Tuning a nanobody against human Spartin

The starting design is a 125-residue nanobody with no reliably predicted way of sitting on its target, human Spartin. All structures and binding effects described here are computed, and none has been measured.

Target sequence: GSSGSSGEPAEIKIIREAYKKAFLFVNKGLNTDELGQKEEAKNYYKQGIGHLLRGISISSKESEHTGPGWESARQMQQKMKETLQNVRTRLEILEKGLATSLQNDLQEVPSGPSSG

Starting nanobody: QVQLQESGGGLVQPGGSLRLSCAASGFTFSLYVMGWFRQAPGKEREFVAASLSFLAGTNYADSVKGRFTISTDNAKNTVYLQMNSLNSGDTAVYYCAAGRTYRTGKLTPGTVAYWGQGTQVTVSS

This is the structural model for those sequences.
């Protein structure tokens, strides 16, 4: 049926959905970044950051929220906090035009030789 | 040139432990999903574990869950597989793999971009 809710708190659903969407957009950013598509990568990373922040913003205090569902949500939030650090660091590099450090780990300069 | 160099394989008794390492070069390590596959004699190569890297997540095959732990060190471009409580069913060549798995967090042979040469793990009394 259309109302498939099983009584799970809406906040847990929001955290899980934010985790899924963040995963989707960060992965798209990683793929386009590896291909040297800097503008596309920046756009995907920004979308990923938005979802990471949304998921992290939901209160999950252990004193107010107990049970295995909330423990799982807190674990997702911890992973989102770590991912946020990684994405922000990479986005800063791309926005400053310092992407050569990641692209230099590839076999050649990506996007060909723009000579120097 | 891309290289994945495994180490840490060997002979171990049942119940023992080994730690495999895979040093990566020639690609941007932090942008890849890193993982391990294994292949026992006469069997197809099967998934063991993956680290999602950027998303700080892991996936494991059911047969190793709770016994094996994958981890990464981005500063050393290295992925590890800590294998505990080993049994004869874990005897195989273990391969390091790098890929881009964007929807499920799992590597498959079809999504692996780079393979290592393999390291032998033998569990024998």
């Amino acid at each position: 049926g259309s109302s498939g809710s099983s009584g799970e708190p809406a906040e847990i659903k929001i955290i899980r959905e934010a985790y899924k969407k963040a995963f989707l957009f960060v992965n798209k950013g990683l793929n386009t970044d590896e291909l040297g598509q800097k503008e596309e990568a920046k756009n995907y990373y920004k979308q990923g950051i938005g979802h990471l922040l949304r998921g992290i913003s939901i209160s999950s205090k252990e004193s107010e929220h107990t049970g295995p569902g909330w423990e799982s949500a807190r674990q997702m939030q911890q992973k989102m906090k770590e991912t946020l650090q990684n994405v922000r660091t990479r986005l800063e590099i791309l926005e400053k035009g310092l992407a050569t450090s990641l692209q230099n780990d590839l076999q050649e300069v990506p996007s060909g030789p723009s000579s120097g | 040139q891309v290289q994945l160099q495994e180490s840490g394989g060997g002979l171990v008794q049942p119940g023992g432990s080994l730690r495999l390492s895979c040093a990566a070069s020639g690609f941007t390590f932090s942008l890849y999903v890193m993982g391990w596959f294994r292949q026992a004699p006469g069997k197809e190569r099967e998934f063991v574990a993956a680290s999602l890297s950027f998303l700080a997540g892991t996936n494991y095959a059911d047969s190793v869950k709770g016994r094996f732990t994958i981890s990464t060190d981005n500063a050393k471009n290295t992925v590890y597989l800590q294998m505990n409580s080993l049994n004869s069913g874990d005897t195989a060549v273990y391969y390091c793999a790098a890929g881009r798995t964007y929807r499920t967090g799992k590597l498959t042979p079809g999504t692996v971009a780079y393979w290592g040469q393999g390291t032998q793990v033998t569990v024998s009394s």

Residues are numbered sequentially along each chain, not by an antibody scheme. Each round makes one or more swaps in the running best, within the binding loops CDR1, CDR2 and CDR3.

1. Q: What does L55→R in CDR2 do to the starting design? A: It is predicted to be deleterious. Neither version settles into a trustworthy pose, so contacts cannot explain why the charged arginine fares worse than leucine. The starting design stays.

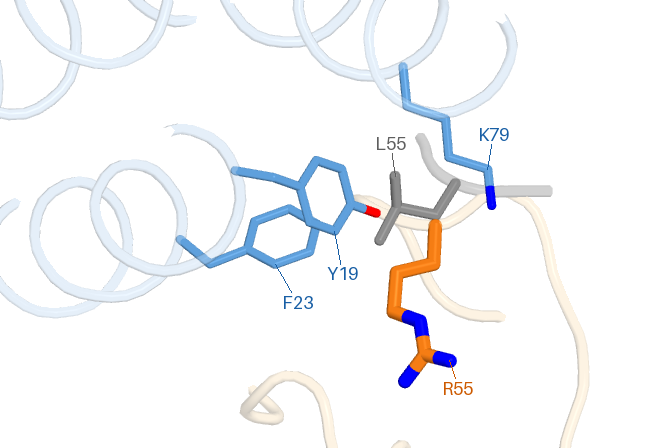
L55→R near target Y19, F23 and K79, with the old binder overlaid on the new pose, the old side chain gray, the new one orange and target residues blue. Each close-up shows one of several predicted models, with close polar atoms joined by dashes; some don't hold up in repeat predictions, and the text doesn't count them.

2. Q: How does F54→W, a larger aromatic in CDR2, fare? A: Computed binding goes down. The pose is uncertain with either ring, leaving the cause open, and F54 is kept.

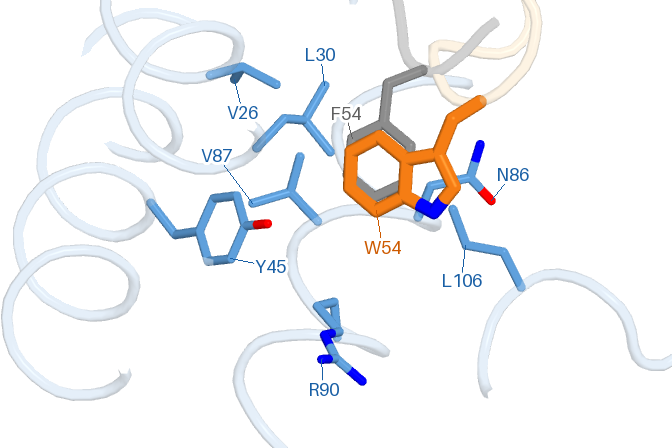
F54→W among target V26, L30, Y45, N86, V87 and R90.

3. Q: What follows from adding a negative charge to CDR1 with T28→E? A: The swap is predicted to be beneficial and gives a new running best. The nanobody now has a defined pose, although E28 makes no consistent target contact that would explain the gain.

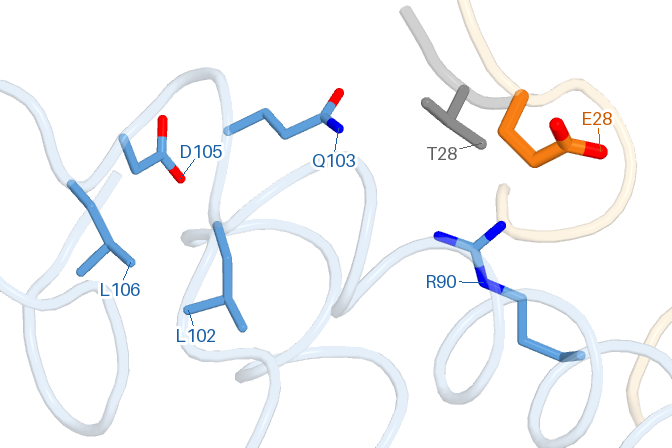
T28→E near target R90, L102 and L106.

4. Q: What if L31→R in CDR1 is combined with L55→I in CDR2? A: Computed binding goes down sharply, and both swaps are dropped. Binder L31 had rested on target L30, and binder L55 on target F23 and V26. With both hydrophobic contacts altered, no reliable pose remains, and this round cannot apportion the blame.

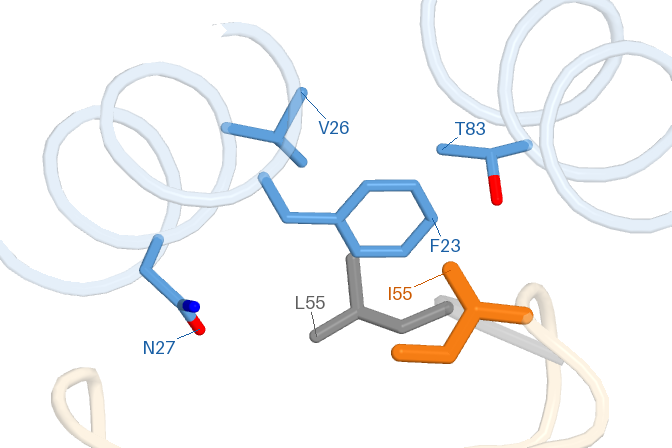
L55→I overlaid on the earlier pose, beside target F23, V26, N27 and T83.

5. Q: And L31→R alone? A: It is predicted to be strongly deleterious. The pose again becomes uncertain, probably because a long, charged side chain is a poor substitute for leucine against target L30. This swap suffices for a large loss, so the effect of L55→I remains unknown. L31 stays.

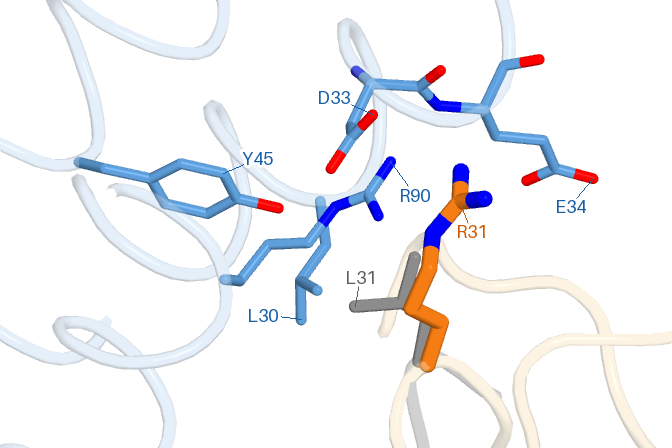
L31→R beside target L30, D33 and E34.

6. Q: What happens with S30→W in CDR1? A: Computed binding goes down steeply, so serine is retained. Binder S30 has no lasting target contact, yet with tryptophan there is no dependable pose. The added bulk may disturb how the loop sits.

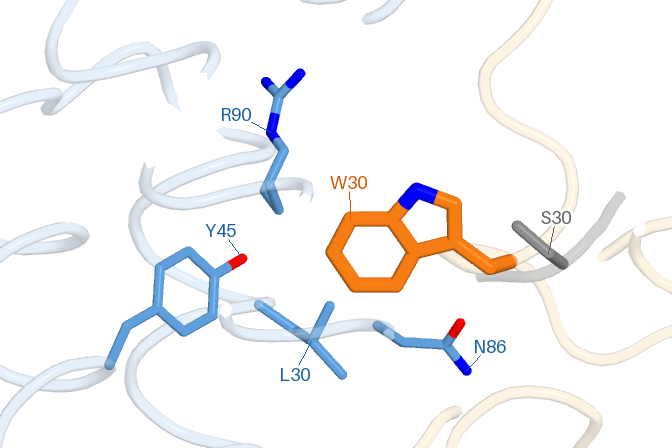
S30→W near target L30, Y45, N86 and R90.

7. Q: How does the design respond to G57→L in CDR2? A: Computed binding goes up, and L57 joins E28 in the running best. Neither glycine nor leucine steadily touches the target here, but the pose shifts: binder L55 gains contact with target L30, while binder Y32 loses a hydrogen bond to target E34. The benefit may be indirect, since replacing glycine restricts a loop's flexibility.

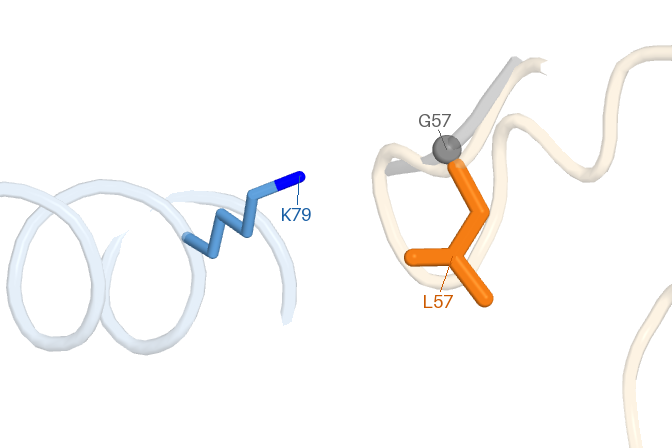
G57→L near target K79, with the old binder overlaid on the new pose.

8. Q: What does R100→H in CDR3 change? A: It is predicted to be neutral, and R100 stays. Arginine forms a salt bridge with target E34, whereas histidine lies against the same residue and hydrogen-bonds to it. The nanobody also moves, bringing its L52 onto target L30, which may help offset the lost charge pair.

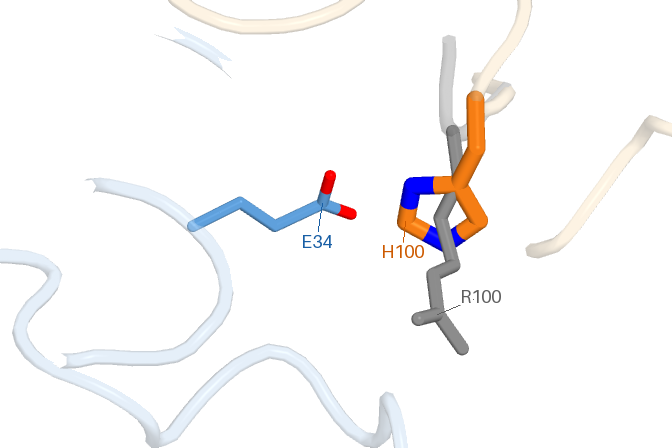
R100→H beside target E34, with the old binder overlaid on the new pose.

9. Q: What comes of replacing a CDR2 ring with a branched chain, F54→I? A: The swap is predicted to be deleterious and is discarded. Binder F54 nestles among target V26, L30, Y45, N86, V87 and R90, with a backbone hydrogen bond to N86. Isoleucine reaches only L30, N86 and V87 and loses that bond. Since tryptophan also fared worse, the site seems to suit phenylalanine's size and shape.

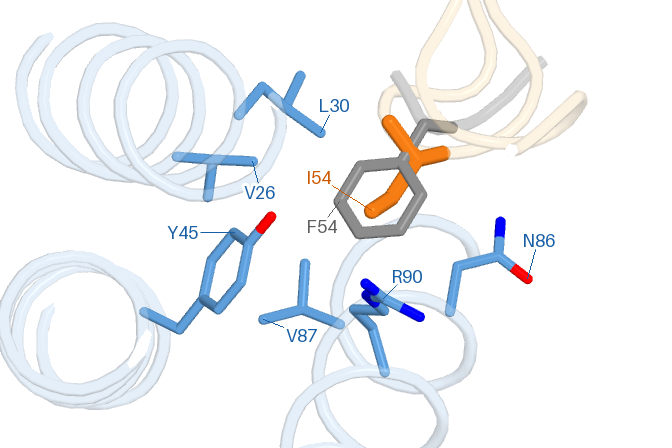
F54→I among target V26, L30, Y45, N86, V87 and R90.

10. Q: How about E28→W in CDR1? A: Computed binding goes down. In the current running best, E28 forms a salt bridge with target R90. Tryptophan finds no steady partner and the pose shifts, so losing the charge pair is a likely cause. E28 is kept.

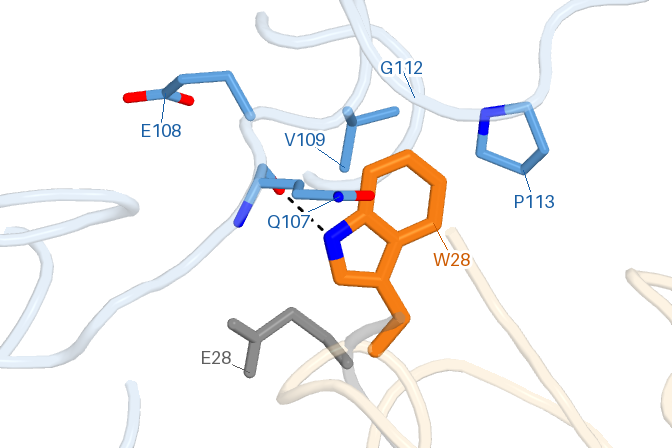
E28→W near target Q107, E108 and V109, with the old binder overlaid on the new pose.

11. Q: What is the effect of shortening a CDR2 side chain with L55→V? A: Computed binding is about unchanged, and leucine stays. Valine keeps the contacts with target F23 and V26 but no longer reaches L30. As the pose adjusts, binder Y102 meets target L30 and binder L31 leaves target R90, so gains and losses may cancel.

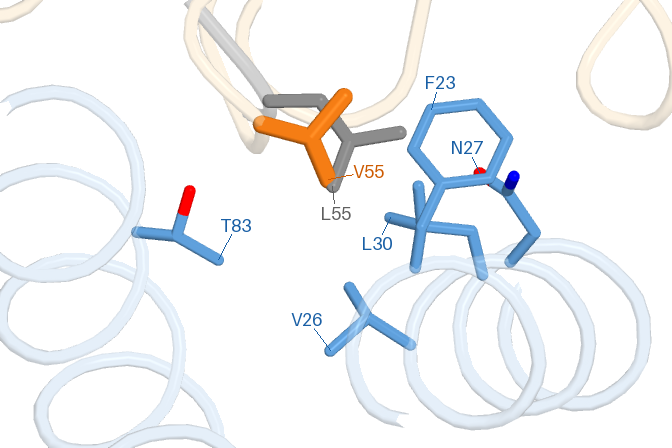
L55→V beside target F23, V26 and L30.

12. Q: And L55→K at the same position? A: This is predicted to be strongly deleterious and is not kept. Leucine had covered target F23, V26 and L30, while the lysine variant cannot be placed reliably. Holding lysine's charged tip against that hydrophobic patch may be costly.

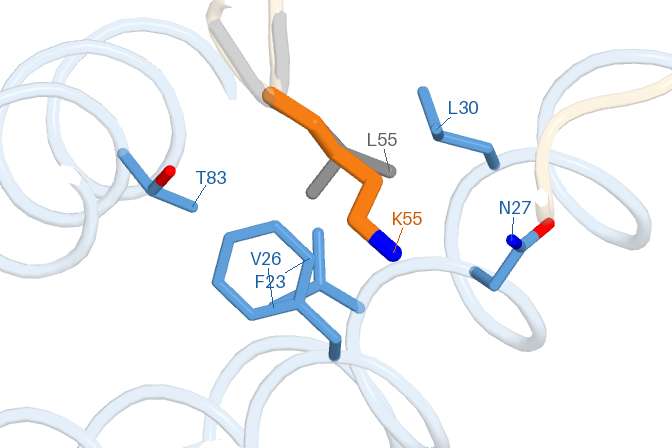
L55→K overlaid on the earlier pose, beside target F23, V26, N27 and L30.

13. Q: What happens when L55→R in CDR2 comes with R103→D in CDR3? A: The pair is predicted to be beneficial, and both swaps enter the running best. Binder R55 gives up target L30 but still lies against F23 and V26, and adds a hydrogen bond to N27. Binder residue 103 only grazes target N27, before and after. In the shifted pose, binder Y32 regains its hydrogen bond to target E34, and binder Y102 covers target L30. Arginine can pack with its stem and hydrogen-bond with its tip, which may suit this spot. However, it lost ground alone in round 1, so context seems to matter, and neither swap can take sole credit.

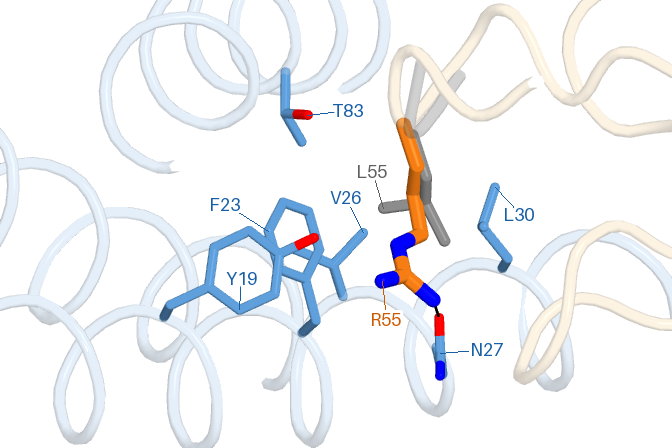
L55→R beside target F23, V26, N27 and L30.

14. Q: What does A113→D in CDR3 do? A: Computed binding goes up, making this the running best. Neither alanine nor aspartate holds a steady contact with the target, so the contacts leave the gain unexplained.

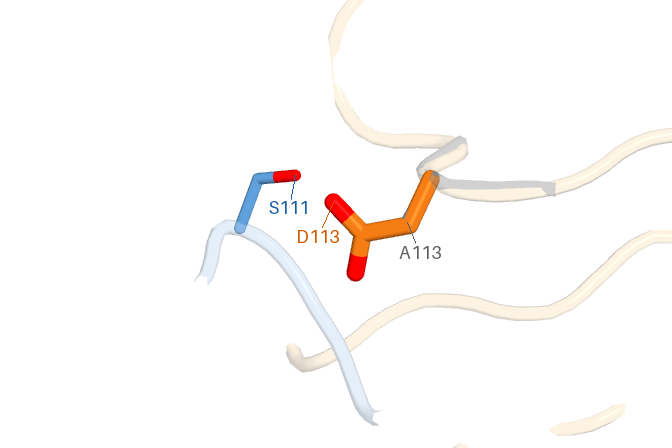
A113→D near target S111, with the old binder overlaid on the new pose.

15. Q: How do E28→T and S30→W fare together in CDR1? A: They are predicted to be deleterious, and neither is carried forward. Threonine loses the salt bridge and merely brushes target R90 and L102. Binder W30 gains contacts with target N86, T89, R90 and V109, but the pose moves and binder A56 parts from target K79. Either swap could contribute to the loss.

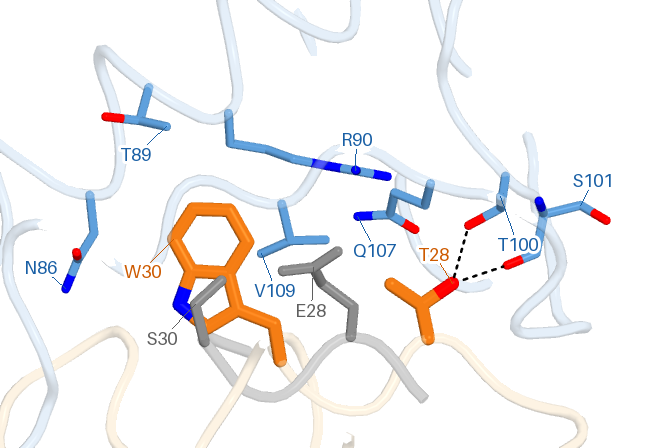
S30→W and E28→T near target N86, T89, R90 and V109.

16. Q: What about S30→W with E28 left in place? A: Computed binding goes down, so S30 stays. Tryptophan lies against target N86, T89 and R90, where serine has no steady contact. These additions do not explain the loss, but they show that touching more of the target need not improve a design.

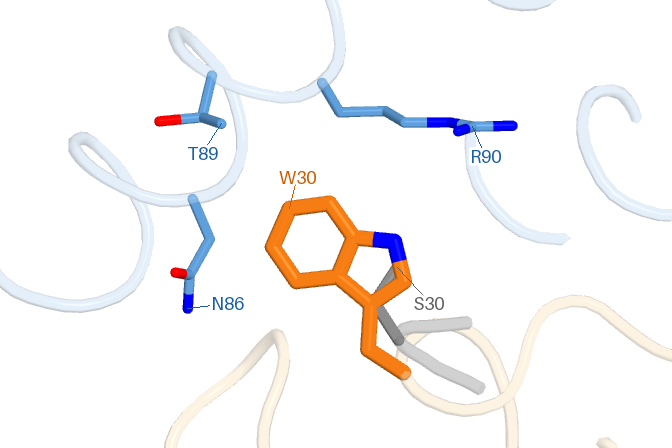
S30→W beside target N86, T89 and R90.

17. Q: How does L31→R in CDR1 behave in the present running best? A: It is predicted to be strongly deleterious, and leucine remains. Binder L31 fits against target L30, D33 and E34, and with arginine the pose becomes uncertain. The nearby acids might seem to invite a positive charge, but leucine's compact, nonpolar fit appears to matter more.

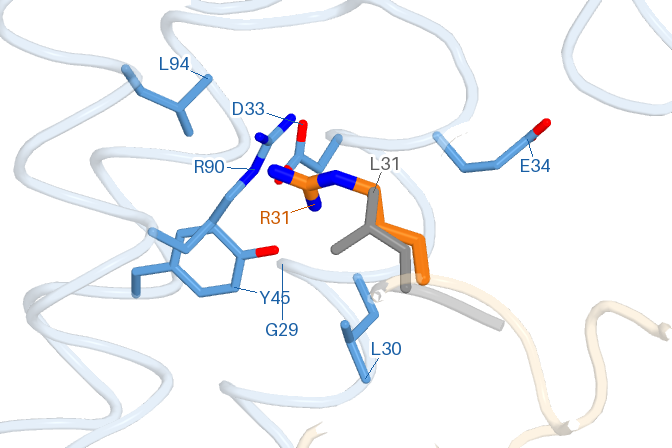
L31→R overlaid on the earlier pose, beside target L30, D33 and E34.

The overall best is the design from round 14, carrying T28→E, L55→R, G57→L, R103→D and A113→D. Its predicted binding is far better than the starting design's, and its interface is modelled with confidence.

Final nanobody: QVQLQESGGGLVQPGGSLRLSCAASGFEFSLYVMGWFRQAPGKEREFVAASLSFRALTNYADSVKGRFTISTDNAKNTVYLQMNSLNSGDTAVYYCAAGRTYDTGKLTPGTVDYWGQGTQVTVSS

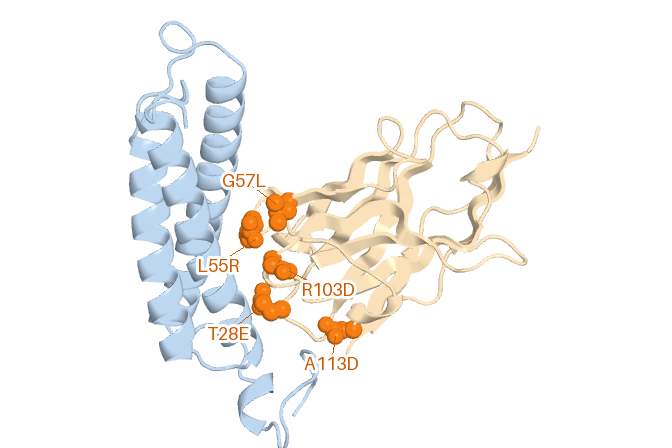
The final complex, with the target pale blue, the binder pale orange and the side chains that differ from the start as orange spheres.

The predictions favor a binder that covers the hydrophobic helical surface around Spartin's F23, V26, L30 and V87 and pairs with the polar residues at its rim. At the center, they favor phenylalanine at binder position 54 and leucine at 31, with binder Y102 lying over target N27, L30 and N31. Binder S53 and F54 make backbone hydrogen bonds to target N86, and binder A56 rests on target K79 and E82.

At the rim, the favored pattern is an acid at binder position 28 facing target R90, and hydrogen-bond donors at 32 and 100 facing target E34, with arginine or histidine serving at 100. Binder position 55 needs to cover target F23 and V26. Leucine and valine do about equally well there, while arginine is favored only in the later design, together with D103. Binder L57 and D113 are predicted to help without steady target contacts.

The swaps to avoid in the binder, by these predictions, are arginine at 31, lysine at 55, tryptophan at 28 or 30, and either tryptophan or isoleucine at 54.